# Mutating a nanobody against a Nocardia beta-sandwich protein

The target was an LtfC/p132/Gp6 beta-sandwich domain-containing protein from Nocardia, or possibly one domain of it: MTIGHQPLVDALVLVTGQDFIHEIVMPPGETVPAGTTCALVIYDRAGDIAAEWPATVTSNAIGWDVDAAVADTINIPATYRIYVHYSDGADFCWYRGHVVRD

The starting binder was a 120-residue nanobody: QVQLVESGGGLVQAGGSLRLSCAASGFTSDRYAMAWFRRAPGKEREFVAYIGGITGYTEYTDSVKGRFTISRDHAKNTVSLQMNSLRPEDTAVYYCAKINDGNRRDSDYWGQGTRVTVSA

Here is the predicted structure of the unmutated complex.
């Protein structure tokens, strides 16, 4: 039994030499409110922030297109969180997990 | 209407300091990732410094680490770049940008730039 809004737990896969390209698409009939911001935050072994990758936010999707040269700088072990900040001040962590290097 | 206006550039001797400022209007800049870029004569625009909108995380290109500091002033809706120990190779037009993606290479929103000239 859990209390509170729990983020989805999934691995974030980075492939050496490959761009990180990912999109979260809203379910049919749902939109991302105007003024919403989103970032993928990567934490190193010590729990310090190693990177923050802002997302491109549209009315129906949240996406990343991060060059391989940037993504290759992430050292394992690492964890990540995806934070969504609404314009009304509400902040949520939608996803979290381990970063896996392939 | 989104606008970014840079100021604080000038002529300075090597080893000197300057503080650049970027005034934002048409949006609340502290909610967004913001960055400074520069373009030296005959070169492509290059990344200098980044400040995150979500966590306040900062990042710098290697050549300026330890010398430059990016910061925000939420009350004034501005982003600043403190530049210390300036070198002739720091000579460039400096641009403030609102960052919309994780590459930090491009933006749809740029200022006109402020010129920094560092003399030997």
């Amino acid at each position: 039994m859990t209390i509170g809004h729990q983020p989805l737990v999934d691995a974030l896969v980075l492939v050496t030499g490959q761009d990180f390209i990912h999109e979260i698409v809203m379910p049919p009939g749902e939109t991302v409110p105007a003024g919403t911001t989103c970032a993928l935050v990567i934490y190193d072994r010590a729990g310090d922030i190693a990177a923050e990758w802002p997302a491109t936010v549209t009315s129906n999707a949240i996406g990343w297109d991060v060059d391989a040269a940037v993504a290759d700088t992430i050292n394992i072990p690492a964890t990540y969180r995806i934070y969504v900040h609404y314009s009304d001040g509400a902040d949520f962590c939608w996803y979290r997990g381990h970063v896996v290097r392939d | 209407q989104v606008q970014l206006v840079e100021s604080g550039g000038g002529l300075v001797q090597a080893g000197g300091s300057l503080r650049l400022s970027c005034a934002a209007s048409g949006f609340t800049s502290d909610r967004y990732a913001m960055a400074w870029f520069r373009r030296a004569p005959g070169k492509e625009r290059e990344f200098v410094a980044y400040i995150g909108g979500i966590t306040g995380y900062t990042e710098y290109t290697d050549s300026v680490k330890g010398r430059f500091t990016i910061s925000r002033d939420h009350a004034k809706n501005t982003v600043s770049l403190q530049m210390n120990s300036l070198r002739p190779e720091d000579t460039a037009v400096y641009y403030c940008a609102k960052i919309n993606d994780g590459n930090r290479r491009d933006s749809d929103y740029w200022g006109q730039g402020t010129r920094v000239t560092v003399s030997a």

The site lay mainly on the target's beta strands, and all three of the nanobody's binding loops (CDRs) reached it. CDR1 met target Thr37 and His85. CDR2 surrounded target Glu52 with hydrogen bonds and covered the nonpolar Ala39, Val41 and Ile49, while CDR3 extended past target Pro54 and Thr56 to Asp65 and Asp67.

All structures and effects on binding described here came from computation, not from experiment. Residues are numbered sequentially along each chain, without an antibody numbering scheme. Each mutant was compared with its parent, the best design up to that point.

## A33S/N100T/R104Y

The triple mutant A33S/N100T/R104Y ranked better than the starting design and became the parent. In CDR1, Ser33 rested against target Pro54 as alanine had. In CDR3, Thr100 kept the hydrogen bond to target Thr56 and added a link between their backbones, while Tyr104 grazed target Glu52 and Pro54 where arginine had made no lasting contact. Either CDR3 change may have helped, but their effects were not separated.

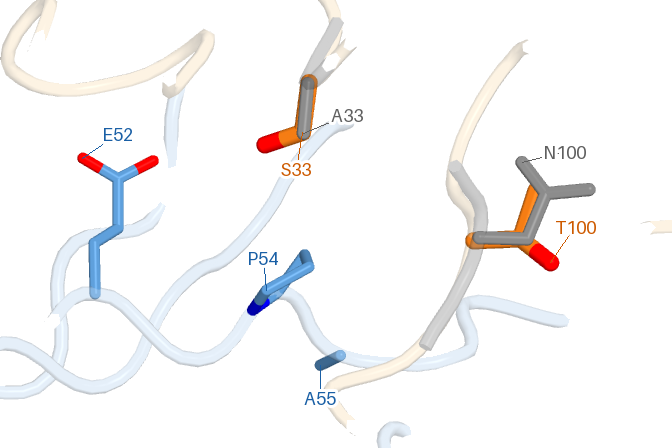
N100T and A33S near target Glu52, Pro54 and Ala55, with old side chains in gray, new ones in orange and target residues in blue. Throughout, dashed lines are the polar contacts of just the one model drawn; the text goes by what most predictions agree on, which may be fewer bonds.

## G53Y

G53Y was predicted to destabilize the complex greatly. Gly53 in CDR2 had hydrogen-bonded through its backbone to target Glu52. The mutant could not be placed reliably on the target, so its contacts offered no explanation.

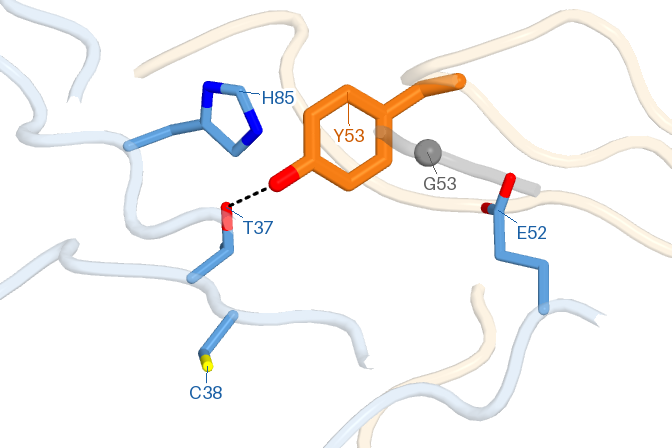
G53Y beside target Thr37, Cys38, Glu52 and His85.

## G53D

The G53D mutant was predicted to bind more weakly. Binder Asp53 retained the backbone bond to target Glu52 and gained a hydrogen bond to target Thr37, but its carboxylate lay close to that of Glu52. Repulsion between the negative charges probably outweighed the new bond.

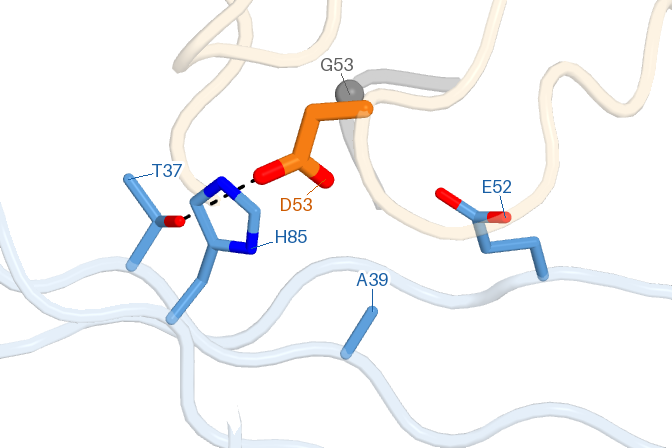
G53D among target Thr37, Ala39, Glu52 and His85.

## Y57K/T100S

Y57K/T100S had a strongly negative predicted effect. In the parent, Tyr57 of CDR2 lay along target residues Ile49 to Glu52 and hydrogen-bonded to the Ala50 backbone, while binder Thr100 bonded to target Thr56. Lysine lacks tyrosine's flat packing surface, and serine lacks the branching that favors an extended backbone. Without a dependable model of the complex, neither loss could be singled out.

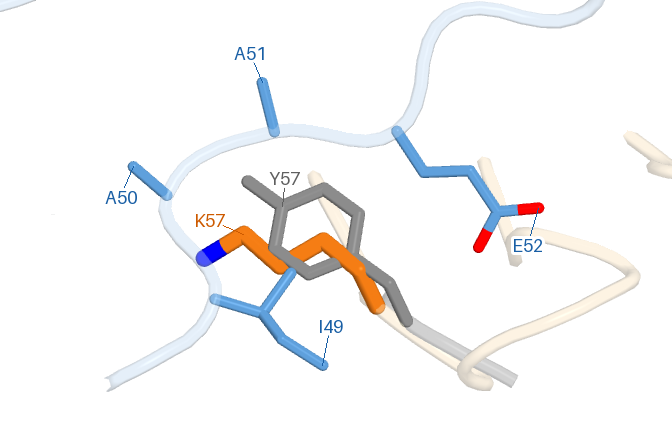
Y57K alongside target Ile49, Ala50, Ala51 and Glu52.

## I54P/G102Y

The I54P/G102Y mutant ranked far worse, and its position on the target was uncertain. Ile54 in CDR2 had covered target Thr37, Ala39, Tyr83 and His85 and bonded through its backbone to Glu52. Gly102 in CDR3 had paired with the backbone of target Pro54. Proline has no amide hydrogen to offer a carboxylate, a plausible cause, although tyrosine could also have disturbed CDR3.

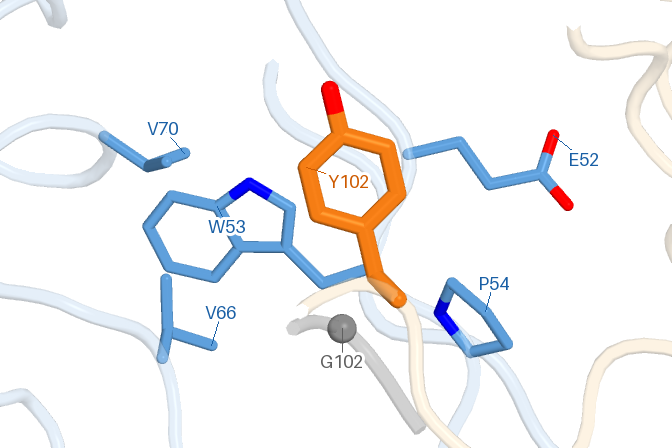
G102Y with target Glu52, Trp53, Pro54, Val66 and Val70.

## Y32R/Y57F/I99L

Y32R/Y57F/I99L was expected to be a much weaker binder. The mutations replaced the CDR1 ring that touched target Thr37, removed the hydroxyl with which binder Tyr57 probably bonded to target Ala50, and reshaped a CDR3 side chain at the edge of target Pro54. No convincing binding geometry emerged to show which mattered.

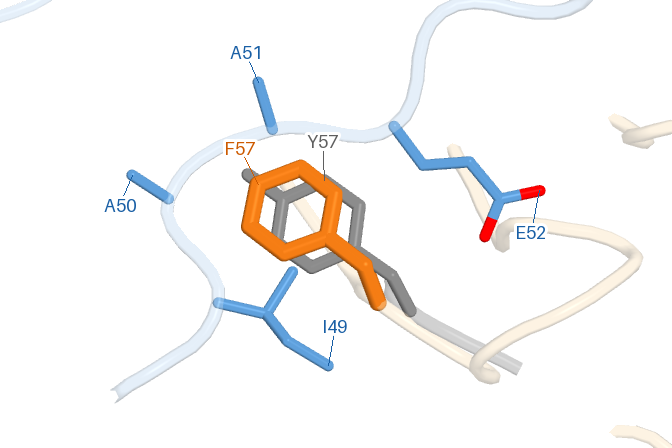
Y57F next to target residues Ile49 through Glu52.

## D101S

D101S was predicted to stabilize the complex and was carried forward. Both aspartate and serine at this CDR3 position only brushed target Pro54, Ala55 and Thr56, so direct contacts did not account for the gain. Removing a negative charge may have suited an acidic site that included Glu52, Asp65 and Asp67.

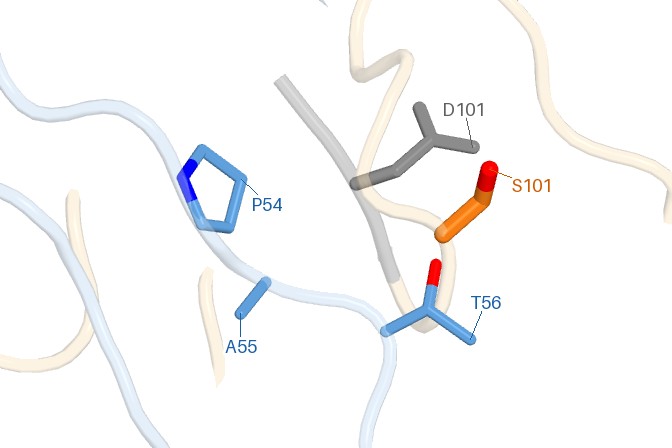
D101S near target Pro54, Ala55 and Thr56.

## G53Y in the Ser101 parent

Introduced into the new parent, G53Y ranked far worse. The glycine's backbone had still been bonded to target Glu52, and the tyrosine mutant again lacked a reliable placement. Serine at binder position 101 had evidently not made this substitution acceptable.

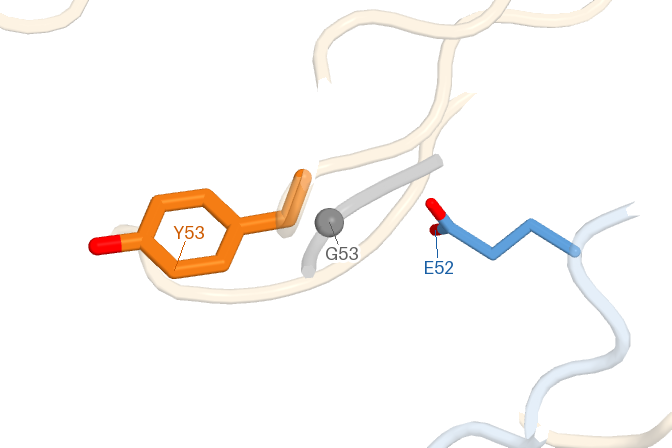
G53Y beside target Glu52.

## S29F/G53Y

The double mutant S29F/G53Y was predicted to bind more tightly and became the parent. Binder Tyr53 preserved the backbone bond to target Glu52, packed against Ala39 and His85, and hydrogen-bonded to Thr37, His85 and the Cys38 backbone. A ring tipped with a hydroxyl suited this partly polar patch. Elsewhere, binder Glu59 reached target Val70, while binder Ile54 left target Ala39 and binder Tyr57 lost its bond to target Ala50.

Because G53Y alone had ranked far worse in the same parent, S29F made the difference between the two mutants. Yet neither serine nor phenylalanine at this CDR1 position touched the target consistently. Phe29 may have acted indirectly, by shaping the loops so that Tyr53 could fit; it was not tested alone.

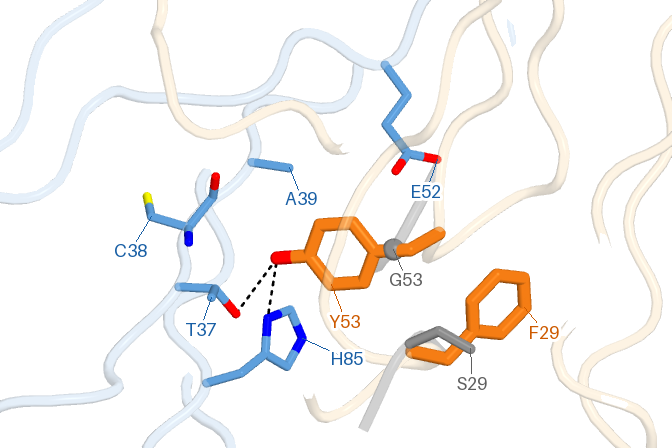
G53Y and S29F with target Thr37, Cys38, Ala39, Glu52 and His85.

## D30S/Y53S/D106S

The predicted effect of D30S/Y53S/D106S was strongly negative. Binder Ser53 kept only the backbone bond to target Glu52, and neighboring Ile54 lost contact with target Tyr83. Binder positions 30 in CDR1 and 106 in CDR3 had no persistent contacts before or after. Loss of the tyrosine was the simplest explanation, though indirect effects of the other mutations remained possible.

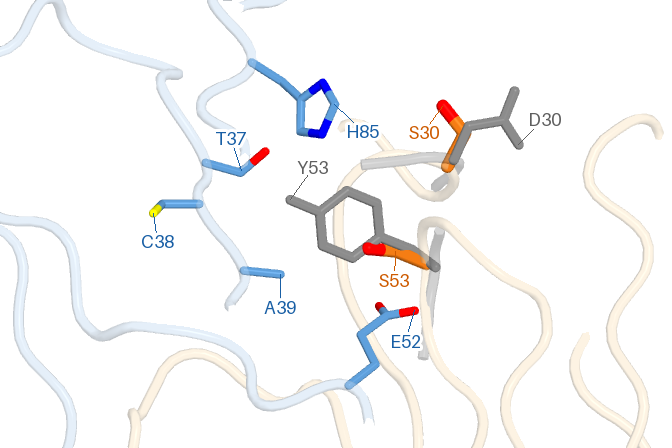
Y53S and D30S with target Thr37, Cys38, Ala39, Glu52 and His85.

## G52N/S101I/N103R

G52N/S101I/N103R was predicted to bind far more weakly. In the parent, Gly52 of CDR2 lightly touched target Glu52, while in CDR3 Ser101 skimmed target Pro54 to Thr56 and Asn103 leaned on target Asp65. Every replacement was larger, so crowding was conceivable, but the modelled complex was too uncertain to show it. Arginine's potential attraction to the acidic surface did not rescue the combination.

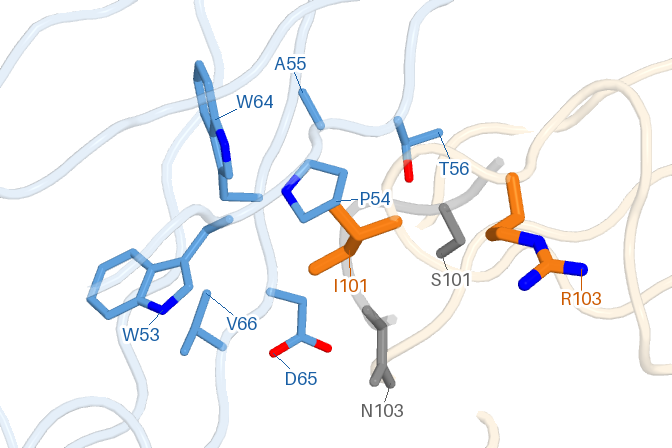
S101I and N103R near target Trp53 to Thr56 and Trp64 to Val66.

## G102E/Y104F

G102E/Y104F ranked far below the parent. Binder Gly102 had by now formed backbone hydrogen bonds to target Thr56 and Asp65. Glu102 bonded to both and to the Pro54 backbone, and lay against target Trp64, Asp65 and Val66. However, binder Tyr104 had settled against target Trp53 and Pro54, whereas Phe104 scarcely reached Pro54.

Binder Tyr53 also lost its packing with target Ala39 and its bond to His85, and binder Glu59 left target Val70. These losses, perhaps together with an acid placed beside Asp65, appeared to outweigh the local gains.

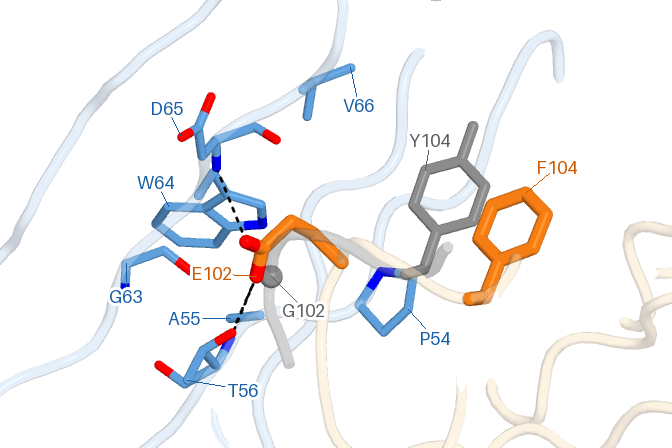
G102E and Y104F near target Pro54 to Thr56 and Gly63 to Val66.

## Y104T

The single mutation Y104T was predicted to destabilize the complex severely. Threonine still contacted target Trp53 and Pro54, and binder Tyr57 recovered its bond to target Ala50, but binder Glu59 and Asn103 parted from target Val70 and Asp65, respectively. The larger aromatic side chain may have supported the surrounding interface in a way that threonine could not.

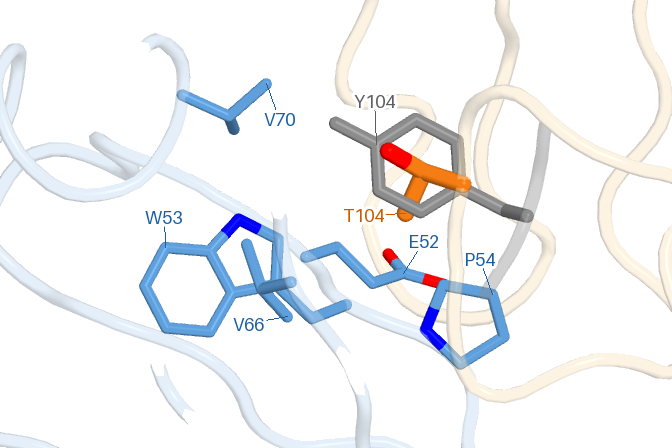
Y104T with target Glu52, Trp53, Pro54, Val66 and Val70.

## Y53G/Y57K/S101Q

The Y53G/Y57K/S101Q mutant was expected to be a far weaker binder. Gly53 gave up the tyrosine's contacts around target Thr37 and His85. Binder Lys57 followed target Ile49 to Ala51 but no longer touched Glu52, and binder Gln101 remained peripheral. New hydrogen bonds from binder Arg31 to target His85 and from binder Asn103 to target Asp67 did not compensate. The missing CDR2 rings were the likeliest cause, although their shares were unknown.

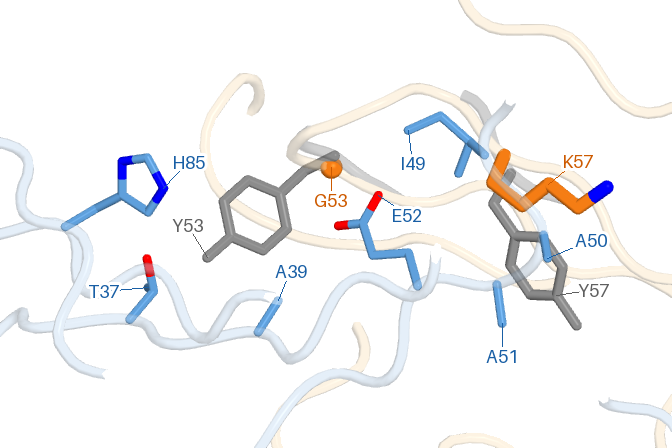
Y57K and Y53G with target Thr37, Ala39, Ile49 to Glu52 and His85.

## Y32H/Y50V

For Y32H/Y50V, the predicted effect was large and negative. His32 in CDR1 maintained contact with target Thr37. In CDR2, Tyr50 had hydrogen-bonded to the target Glu52 backbone and rested on Pro54, and the short, nonpolar valine did neither. This pointed to Y50V without isolating it. Binder Arg31 also lost its bond to target Tyr86, and binder Glu59 its contact with target Val70.

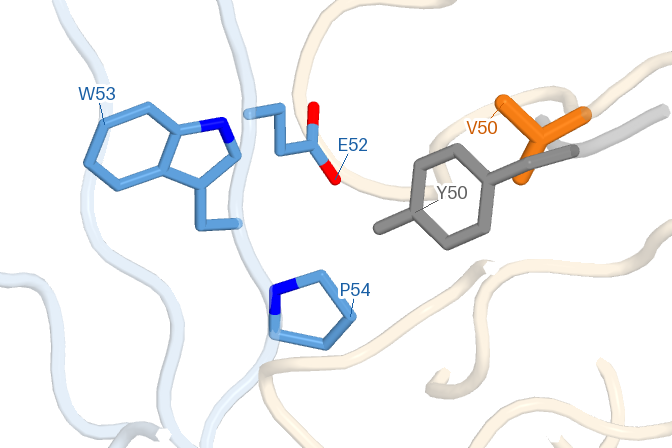
Y50V beside target Glu52, Trp53 and Pro54.

## E59I/T100Y

E59I/T100Y ranked much worse than the parent. Glu59 in CDR2 had contacted target Val70, while Thr100 in CDR3 by now only skirted target Ala55 and Thr56. Isoleucine might seem a natural partner for valine, but it arrived together with a bulky tyrosine in another loop. The pair gave no trustworthy arrangement on the target, leaving the cause unresolved.

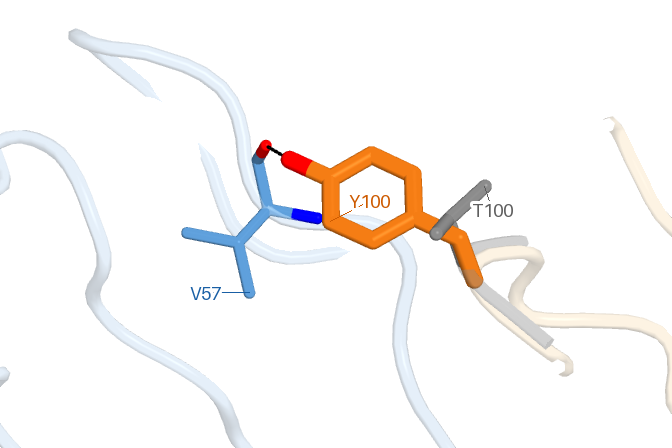
T100Y near target Val57.

## The final design: S29F/A33S/G53Y/N100T/D101S/R104Y

The best design overall was the parent established by S29F/G53Y: QVQLVESGGGLVQAGGSLRLSCAASGFTFDRYSMAWFRRAPGKEREFVAYIGYITGYTEYTDSVKGRFTISRDHAKNTVSLQMNSLRPEDTAVYYCAKITSGNYRDSDYWGQGTRVTVSA

It ranked far better than the starting nanobody. Its interface was predicted with moderate confidence, and whether it really binds remained untested.

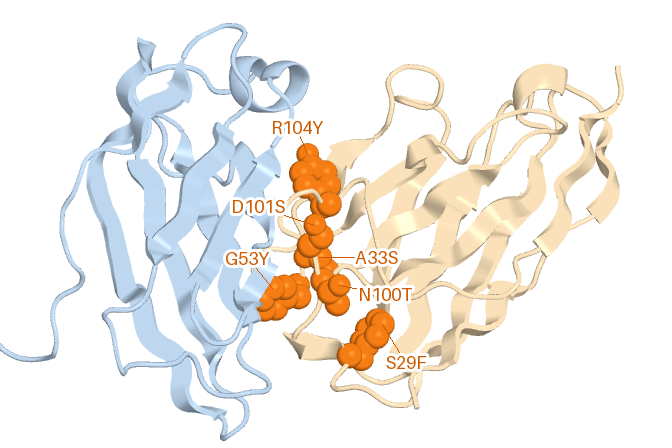
The final complex, with the target in pale blue, the binder in pale orange and side chains that differ from the start as orange spheres.

## What the target wants from a binder

The predictions favored an interface centered on CDR2, with the backbone of binder residues 53 to 55 and the Thr55 hydroxyl hydrogen-bonding to target Glu52. Around this polar center, nonpolar Ile54 covered target Tyr83 and His85, Tyr50 reached target Pro54, and Tyr57 lay along target Ile49 to Glu52. Support for keeping these side chains came from their contacts and from combined mutants. Tyrosine at binder position 53 suited the patch around target Thr37, Ala39 and His85, but was favored only alongside Phe29.

In CDR3, the preferred residues were a small, neutral serine at 101, glycine at 102, and tyrosine at 104 against target Trp53 and Pro54. CDR1 completed the final model, with Tyr32 on target Thr37 and Arg31 in a salt bridge with target Asp91.

The predictions disfavored aspartate at binder positions 53 and 101 and threonine in place of Tyr104. They also disfavored combinations that removed CDR2 tyrosines, put proline at 54 or enlarged Gly102, even when these brought new contacts.